Mutating an antibody Fv against an Rrf2 family regulator

The target was an Rrf2 family transcriptional regulator from Candidatus Nealsonbacteria.

Target sequence: MRISKKTQYGLRAMIHIAKNGKKSLKEIAKAENISVDFLEKILKDLQSNGLLVSKKGSSGGYSLARKPEKIYAGEIVETLEGIVPVECEGCQMARICSSKNIWDDVKDSLQETLYSKTLKDLIK

Starting Fv, numbered sequentially along each chain: VH: EVQLVESGGGVVQPGGSLRLSCAASGFKLRRYRMHWVRQAPGKGLEWVSVIIPVVGETYYADSVKGRFSISRDDSKNSLYLQMNSLRTEDTALYYCAKSLSWLIDGVPGGLHAMDVWGQGTTVTVSS VL: QSVLTQPPSASGTPGQRVTISCSGSSSNIGNYNVNWYQQLPGTAPKLLIYSNNNRPSGVPDRFSGSKSGTSASLAISGLQSEDEADYYCAALDDSYRGVFGGGTKLTVL

Backbone model:
């Protein structure tokens, strides 16, 4: 199982904003060593899905949409990850799959774990 | 196969209480953002409440906050809306709805898009 | 009234392209993704478009969505008589609440 760079960088950006407050795209990119172009796409996805708010102007930047204790890791991952990390290709082709129960249990465990952690838990 | 069925609607006087139920089949309700949305007769859709997966954090429209309570019973795979201090403006058809899920549905970024709806249950508040 | 503004009605003839607008503010559409719902008479709403421009499985590609600034648009190409319905835009707001448009009744002439 593998989490994309987009998701890894998005999680780091969210933690950075949670620790440091409102920050511009350039400030976050410099602090986290992420390209401005890639980070811009990530932050726009996070904003568009209710995890960040942005303001323009000299005092502008990105800030959290909710308190860190109300933002769940599951929300961040579900916003950014482009593929299901646990998928059985053979199960998709078969009408009945004998291993489907174990993969469903793995998906359930991922969901439970991701929603048991808040952004506040990640900044400590 | 994925289905939501609301029940518990009825006629009630202002100030009264009513509890709506929504039975889910074909999916685990706990895994999804679950919503209540209402529609007054001849009017548009109005979002009422959401409960988020697993931990069950809840959010409410200002019009119902403090009077309505969304909850979930995972053992019965059922969603509830407890409605207290009912008013005539609460008269509506009440739908429950499930949001898309990345992990289960394979749809990234659809956290707040309601893809499965029930048929609704009618609440009438009149004196 | 509804937080998001839609025209109350729209019309077209079979085969034409119709657009339905949805106007909001920076506290909703300006910052957050837009979803679109179709409601056929006497039925529950059906998701047509999520996250501004994505179609769920089973929705024909003649339905498309777009967003610019604080406004969104639903386009229906190749209009068919079964497209006669009410159409709602929806988004989150800054308080994590769902907001809907007032709905647009589409008539196919």
């Amino acid at each position: 199982m593998r989490i994309s760079k987009k998701t890894q960088y998005g999680l780091r950006a969210m933690i950075h904003i949670a620790k440091n407050g409102k920050k511009s795209l350039k400030e976050i990119a410099k602090a986290e060593n992420i390209s401005v172009d890639f980070l811009e796409k990530i932050l726009k996805d996070l904003q568009s899905n209710g995890l960040l708010v942005s303001k323009k102007g000299s005092s502008g930047g990105y800030s959290l949409a909710r308190k860190p204790e109300k933002i769940y890791a599951g929300e961040i991952v579900e916003t950014l990850e482009g593929i299901v990390p646990v998928e059985c290709e053979g199960c998709q082709m078969a009408r009945i799959c004998s291993s489907k129960n174990i993969w469903d249990d793995v998906k359930d465990s991922l969901q439970e774990t991701l929603y048991s952690k808040t952004l506040k838990d990640l900044i400590k | 196969e994925v289905q939501l069925v609301e029940s518990g609607g009825g006629v009630v006087q202002p100030g009264g209480s009513l509890r709506l139920s929504c039975a889910a089949s074909g999916f685990k309700l706990r895994r999804y953002r679950m919503h209540w949305v209402r529609q007054a007769p001849g009017k548009g859709l109005e979002w009422v409440s959401v409960i988020i997966p697993v931990v069950g954090e809840t959010y409410y429209a200002d019009s119902v906050k403090g009077r309505f309570s969304i909850s979930r019973d995972d053992s019965k795979n059922s969603l509830y809306l407890q409605m207290n201090s009912l008013r005539t403006e609460d008269t509506a058809l009440y739908y429950c709805a499930k949001s898309l899920s990345w992990l289960i549905d394979g749809v990234p970024g659809g956290l707040h898009a309601m893809d499965v709806w029930g048929q609704g249950t009618t609440v009438t508040v009149s004196s | 009234q509804s937080v998001l503004t839609q025209p109350p009605s729209a019309s077209g003839t079979p085969g034409q392209r119709v657009t339905i607008s949805c106007s909001g503010s920076s506290s909703n559409i300006g910052n957050y993704n837009v979803n679109w719902y179709q409601q056929l008479p006497g039925t529950a709403p059906k998701l047509l478009i999520y996250s501004n421009n994505n179609r769920p499985s089973g929705v024909p590609d003649r339905f498309s969505g777009s967003k610019s600034g604080t406004s969104a648009s639903l386009a229906i190409s190749g209009l068919q008589s079964e497209d006669e319905a009410d159409y709602y835009c929806a988004a989150l707001d800054d308080s994590y609440r769902g907001v809907f448009g007032g709905g647009t009744k589409l008539t196919v002439l």

All structures were computed, and each mutation's effect on binding was inferred from those predictions rather than measured.

Mutant 1. We begin with VL N31D in CDR-L1, where the asparagine only grazed target Q47, S48 and S54. Predicted binding was essentially unchanged, so the starting Fv remained the template, our best design so far. The aspartate hydrogen-bonded to Q47, but this peripheral contact apparently added little.

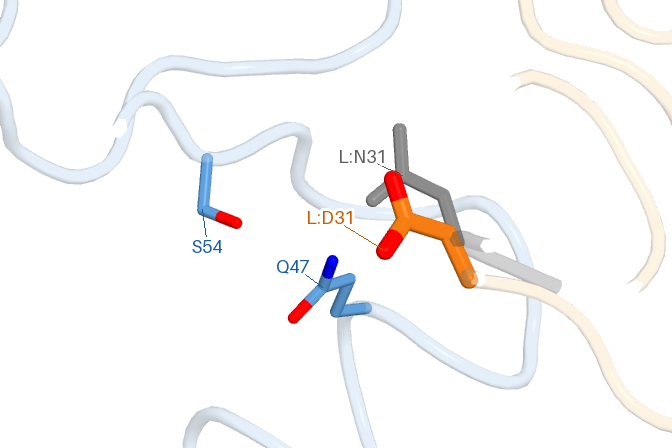
VL N31D is shown with target Q47 and S54, with the old side chain gray, the new one orange and target residues blue. In every panel, a dashed line is a polar contact in that particular model; the description keeps to bonds found in a majority of the models.

Mutant 2. Next came VH G109R in CDR-H3, where glycine made a backbone hydrogen bond with target E78. Predicted affinity decreased, and the mutation was dropped. Arginine reached target D45 and the T79 backbone, but lost the E78 bond and sat near the positive K6. Those costs may have outweighed its new salt bridge to D45.

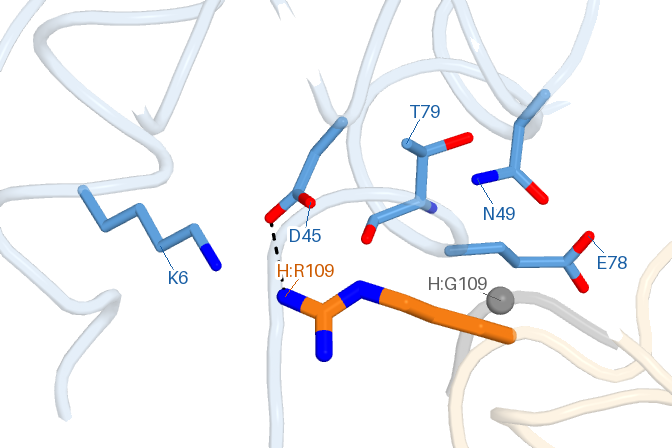
VH G109R is shown with target K6, D45, N49, E78 and T79.

Mutant 3. VL L92T/Y96F changed CDR-L3, where the leucine brushed target N49 and G50 and the tyrosine rested against R66. This pair was predicted to impair binding severely and was discarded. The mutant could not be placed reliably on the target, so we cannot read new contacts or blame either mutation alone.

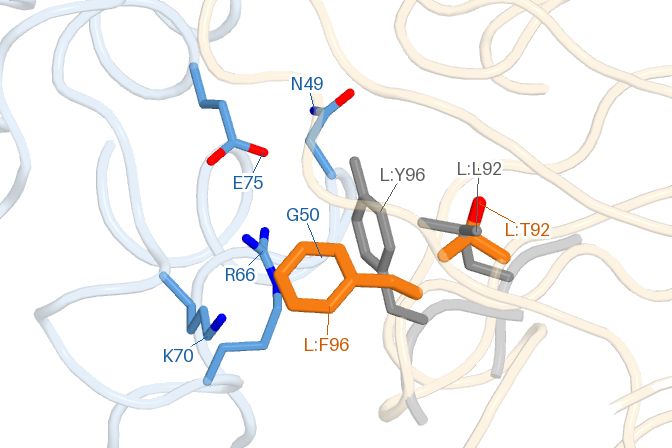
VL L92T/Y96F is overlaid on the earlier design's pose, with target N49, G50, R66, K70 and E75.

Mutant 4. In VL N33Y/G98V, the original asparagine lay against target S48, sharing a backbone hydrogen bond, while the glycine had no lasting target contact. Predicted binding was stronger, and this became the template. Tyrosine kept the S48 contacts, hydrogen-bonded to D45 and met N49, as did VH L111 and H112. Valine stayed off the target. The visible gains centered on the tyrosine, but this pair alone could not assign the credit.

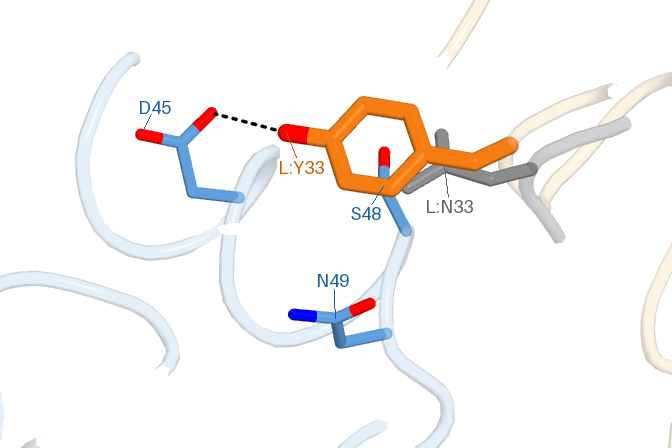
VL N33Y is shown with target D45, S48 and N49.

Mutant 5. VH G110Y was combined with VL L92I. Both original residues skimmed target N49, and the leucine also G50. Predicted affinity held steady, and so did the template. The replacements made the same faint contacts, suggesting that neither side chain engaged the target usefully.

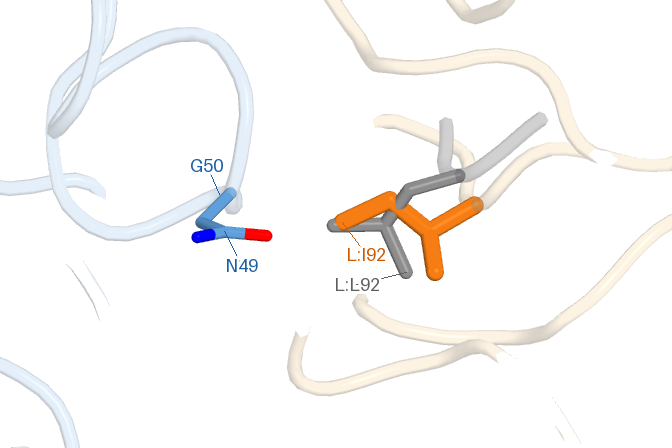
VL L92I is shown with target N49 and G50.

Mutant 6. VH R33Y, in CDR-H1, replaced an arginine that lay along target E75, formed a salt bridge with it and hydrogen-bonded to Y115. The mutant was predicted to bind more weakly and was set aside. Tyrosine still touched both residues, but offered E75 only a neutral hydrogen bond, probably a poor substitute for charge pairing.

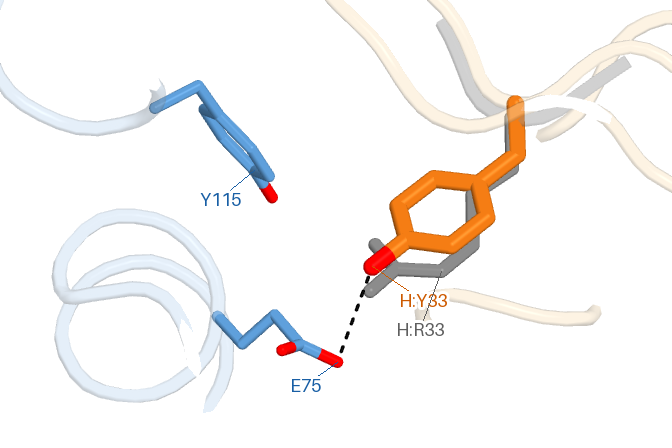
VH R33Y is shown with target E75 and Y115.

Mutant 7. Nearby, VH R31Q removed an arginine that paired with target D108 and hydrogen-bonded to D104 and Q111. Predicted binding hardly moved, and arginine was retained. Glutamine kept the backbone bond to Q111, leaned on D108 and hydrogen-bonded to E112, which may have compensated for the lost charge.

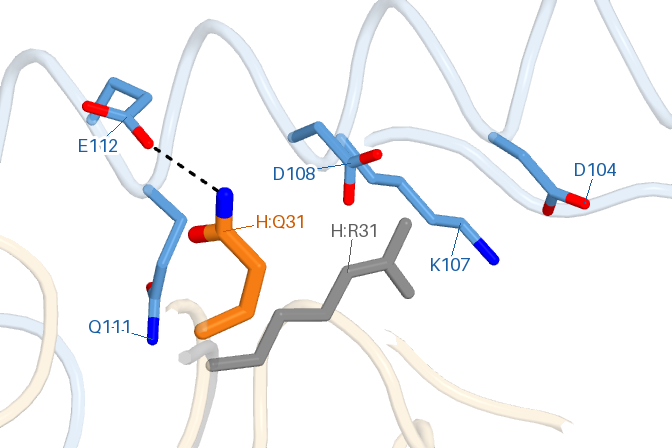
VH R31Q is shown with target D104, K107, D108, Q111 and E112.

Mutant 8. VL Y33N reversed an earlier mutation, removing the tyrosine that touched target D45, S48 and N49. Predicted affinity was about the same, and the template kept its tyrosine. Asparagine held only S48, so the extra contacts seemed dispensable. That points to VL G98V as a source of the gain in mutant 4, although contacts do not explain how.

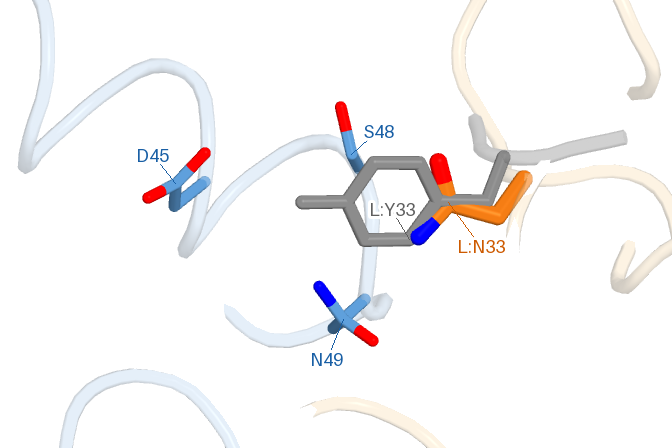
VL Y33N is shown with target D45, S48 and N49.

Mutant 9. Back in CDR-H3, VH L103I altered a leucine nestled against target P85, K107 and Q111. It was predicted to weaken binding and was not kept. Isoleucine held K107 and Q111 but traded P85 for E78 and L110. Branching nearer the backbone may have suited this template's loop less well, though the contacts showed no clear defect.

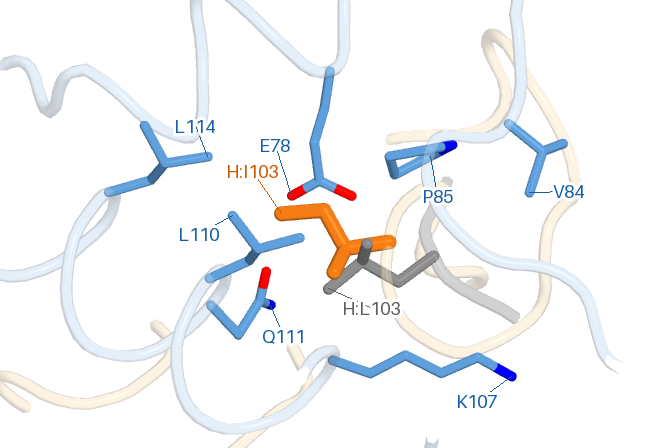
VH L103I is shown with target E78, V84, P85, K107, L110, Q111 and L114.

Mutant 10. VH R33K returned to the arginine contacting target E75 and Y115. Predicted binding was weaker, so arginine stayed. Lysine preserved the salt bridge but lost the close fit against E75 and the bond to Y115. Taken with the tyrosine result, this suggests that arginine's broad, charged guanidinium group mattered beyond charge alone.

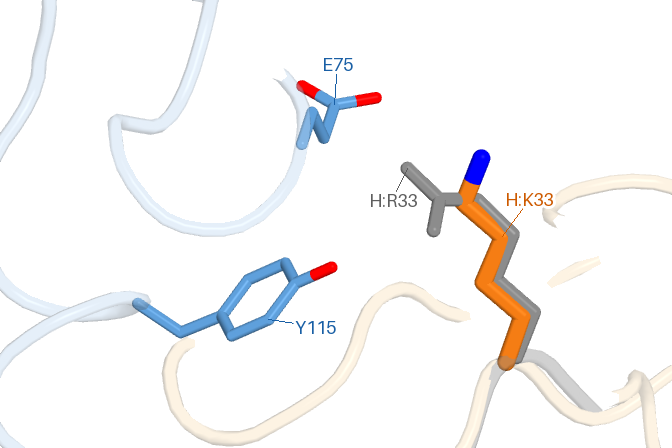
VH R33K is shown with target E75 and Y115.

Mutant 11. VH L100P changed a CDR-H3 leucine that had no consistent target contact. Predicted affinity increased, giving us a new template. Proline merely grazed target E78, but VH I104 now met K107 and VL Y96 hydrogen-bonded to R66. Because proline restricts the backbone, it may have helped by shaping the loop.

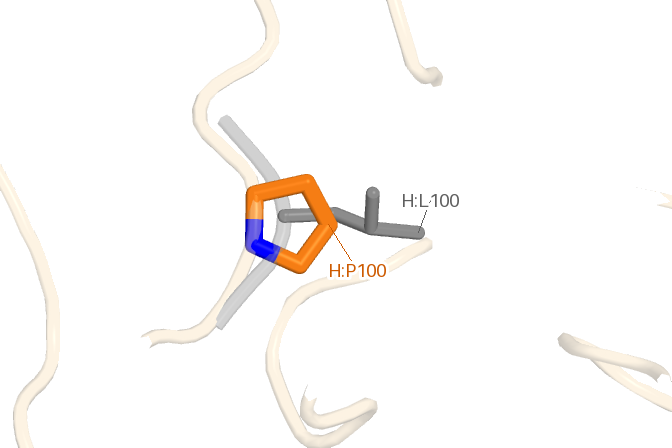
VH L100P is shown with no target residue close enough to be drawn.

Mutant 12. VH I104D put a negative charge in place of the isoleucine lying against target K107. This was predicted to improve binding and was carried into the template. Aspartate only brushed target I83, with no salt bridge to K107. Meanwhile, VH S101 gained a hydrogen bond to E78, and VH W102 lost its contacts with I83 and P85. The benefit may therefore have come from the loop resettling.

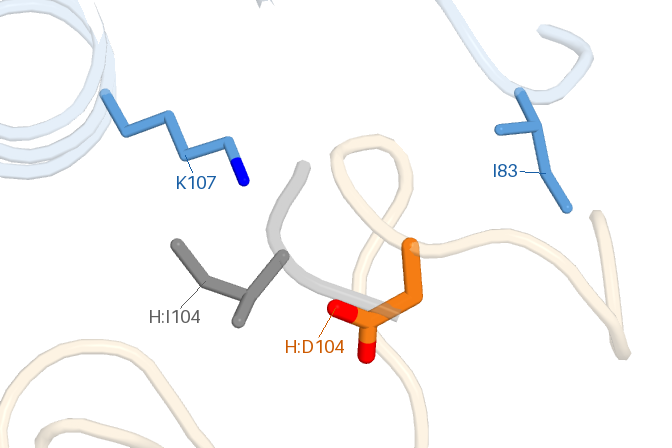
VH I104D is shown with target I83 and K107.

Mutant 13. VH S101Y with VL Y96I replaced the serine bonded to target E78 and the tyrosine that contacted R66 and hydrogen-bonded to E75. Together they were predicted to bind more weakly, leaving the template unchanged. The new VH tyrosine met K107 and Q111, while the isoleucine touched only G50. VH W102 also lost its backbone bonds to E78 and V84. These lost polar contacts could explain the decline, but the mutations were not separated.

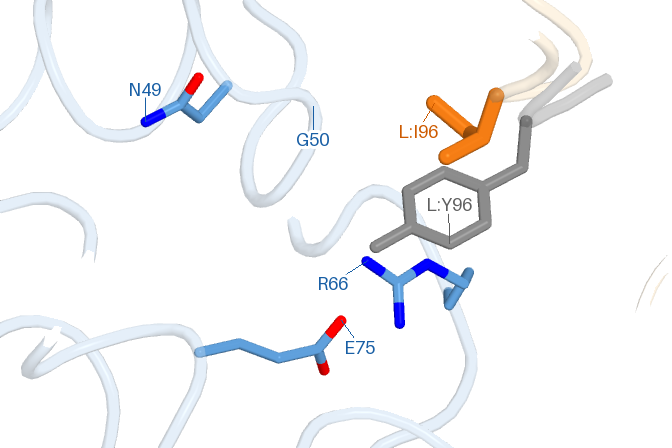
VL Y96I is shown with target N49, G50, R66 and E75.

Mutant 14. VH S101H/W102A changed that same serine and the adjacent tryptophan, which lay among target I3, V77, E78, E81, V84, L110 and L114. Predicted affinity decreased sharply, and the pair was rejected. Histidine hydrogen-bonded to E78 and Q111, but alanine made only glancing contacts, and VH L103 lost K107 and Q111. Emptying the largely hydrophobic pocket was the likely cause, although W102A was not tested alone.

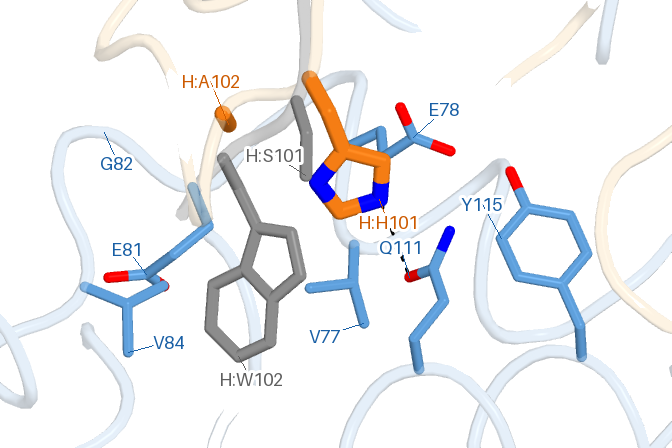
VH S101H/W102A is shown with target V77, E78, E81, G82, V84, Q111 and Y115.

Mutant 15. VH L103I was tried on the updated template, where leucine touched target K107 and Q111. Predicted binding showed no real change, and leucine stayed. Isoleucine kept both contacts and added L110, while VH D104 paired with K107 and VH W102 exchanged V84 for P85. Compared with mutant 9, this suggests that the cost of isoleucine depended on the surrounding loop.

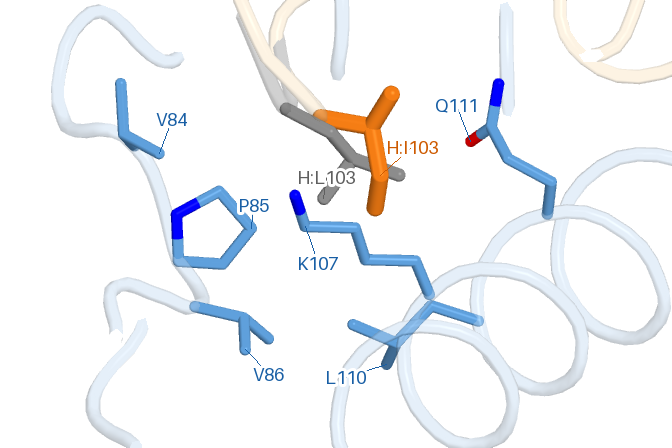
VH L103I is shown with target V84, P85, V86, K107, L110 and Q111.

The best design was mutant 12, carrying VH L100P/I104D and VL N33Y/G98V. It was predicted to bind far more tightly than the starting Fv, with a confidently modelled interface.

Final sequence: VH: EVQLVESGGGVVQPGGSLRLSCAASGFKLRRYRMHWVRQAPGKGLEWVSVIIPVVGETYYADSVKGRFSISRDDSKNSLYLQMNSLRTEDTALYYCAKSPSWLDDGVPGGLHAMDVWGQGTTVTVSS VL: QSVLTQPPSASGTPGQRVTISCSGSSSNIGNYYVNWYQQLPGTAPKLLIYSNNNRPSGVPDRFSGSKSGTSASLAISGLQSEDEADYYCAALDDSYRVVFGGGTKLTVL

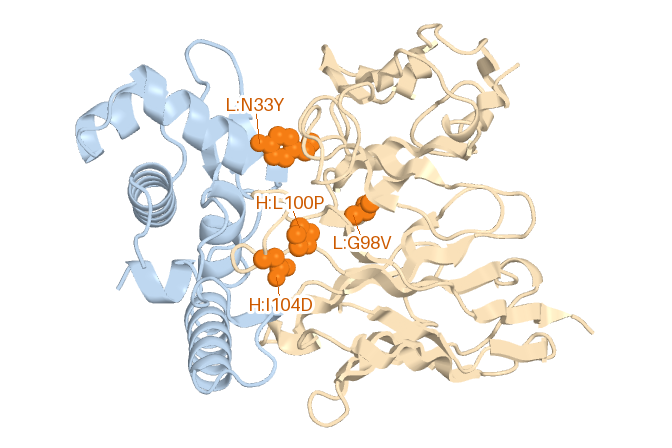
The final complex is shown with the target pale blue, the Fv pale orange and side chains that differ from the start as orange spheres.

So what did this target want? The predictions favored a large aromatic at VH 102, filling the pocket around target V77, V84, L110 and L114, with leucine at VH 103 beside it. They favored arginine at VH 33 against target E75, and supported keeping serine at VH 101 and tyrosine at VL 96, though those two were changed only in pairs. Untested contacts completed the interface: VH K28 and R30 paired with target D108 and E112, while hydrophobic VH I52, P53, V54 and V55 covered Y72 and Y115, and VH E57 paired with K70.

The predictions also favored proline at VH 100, aspartate at VH 104 and probably valine at VL 98, all with little or no target contact, whereas VH 31, VL 31 and VL 33 tolerated alternatives. They argued against arginine at VH 109 near target K6, lysine or tyrosine at VH 33, and shrinking the pocket-filling tryptophan.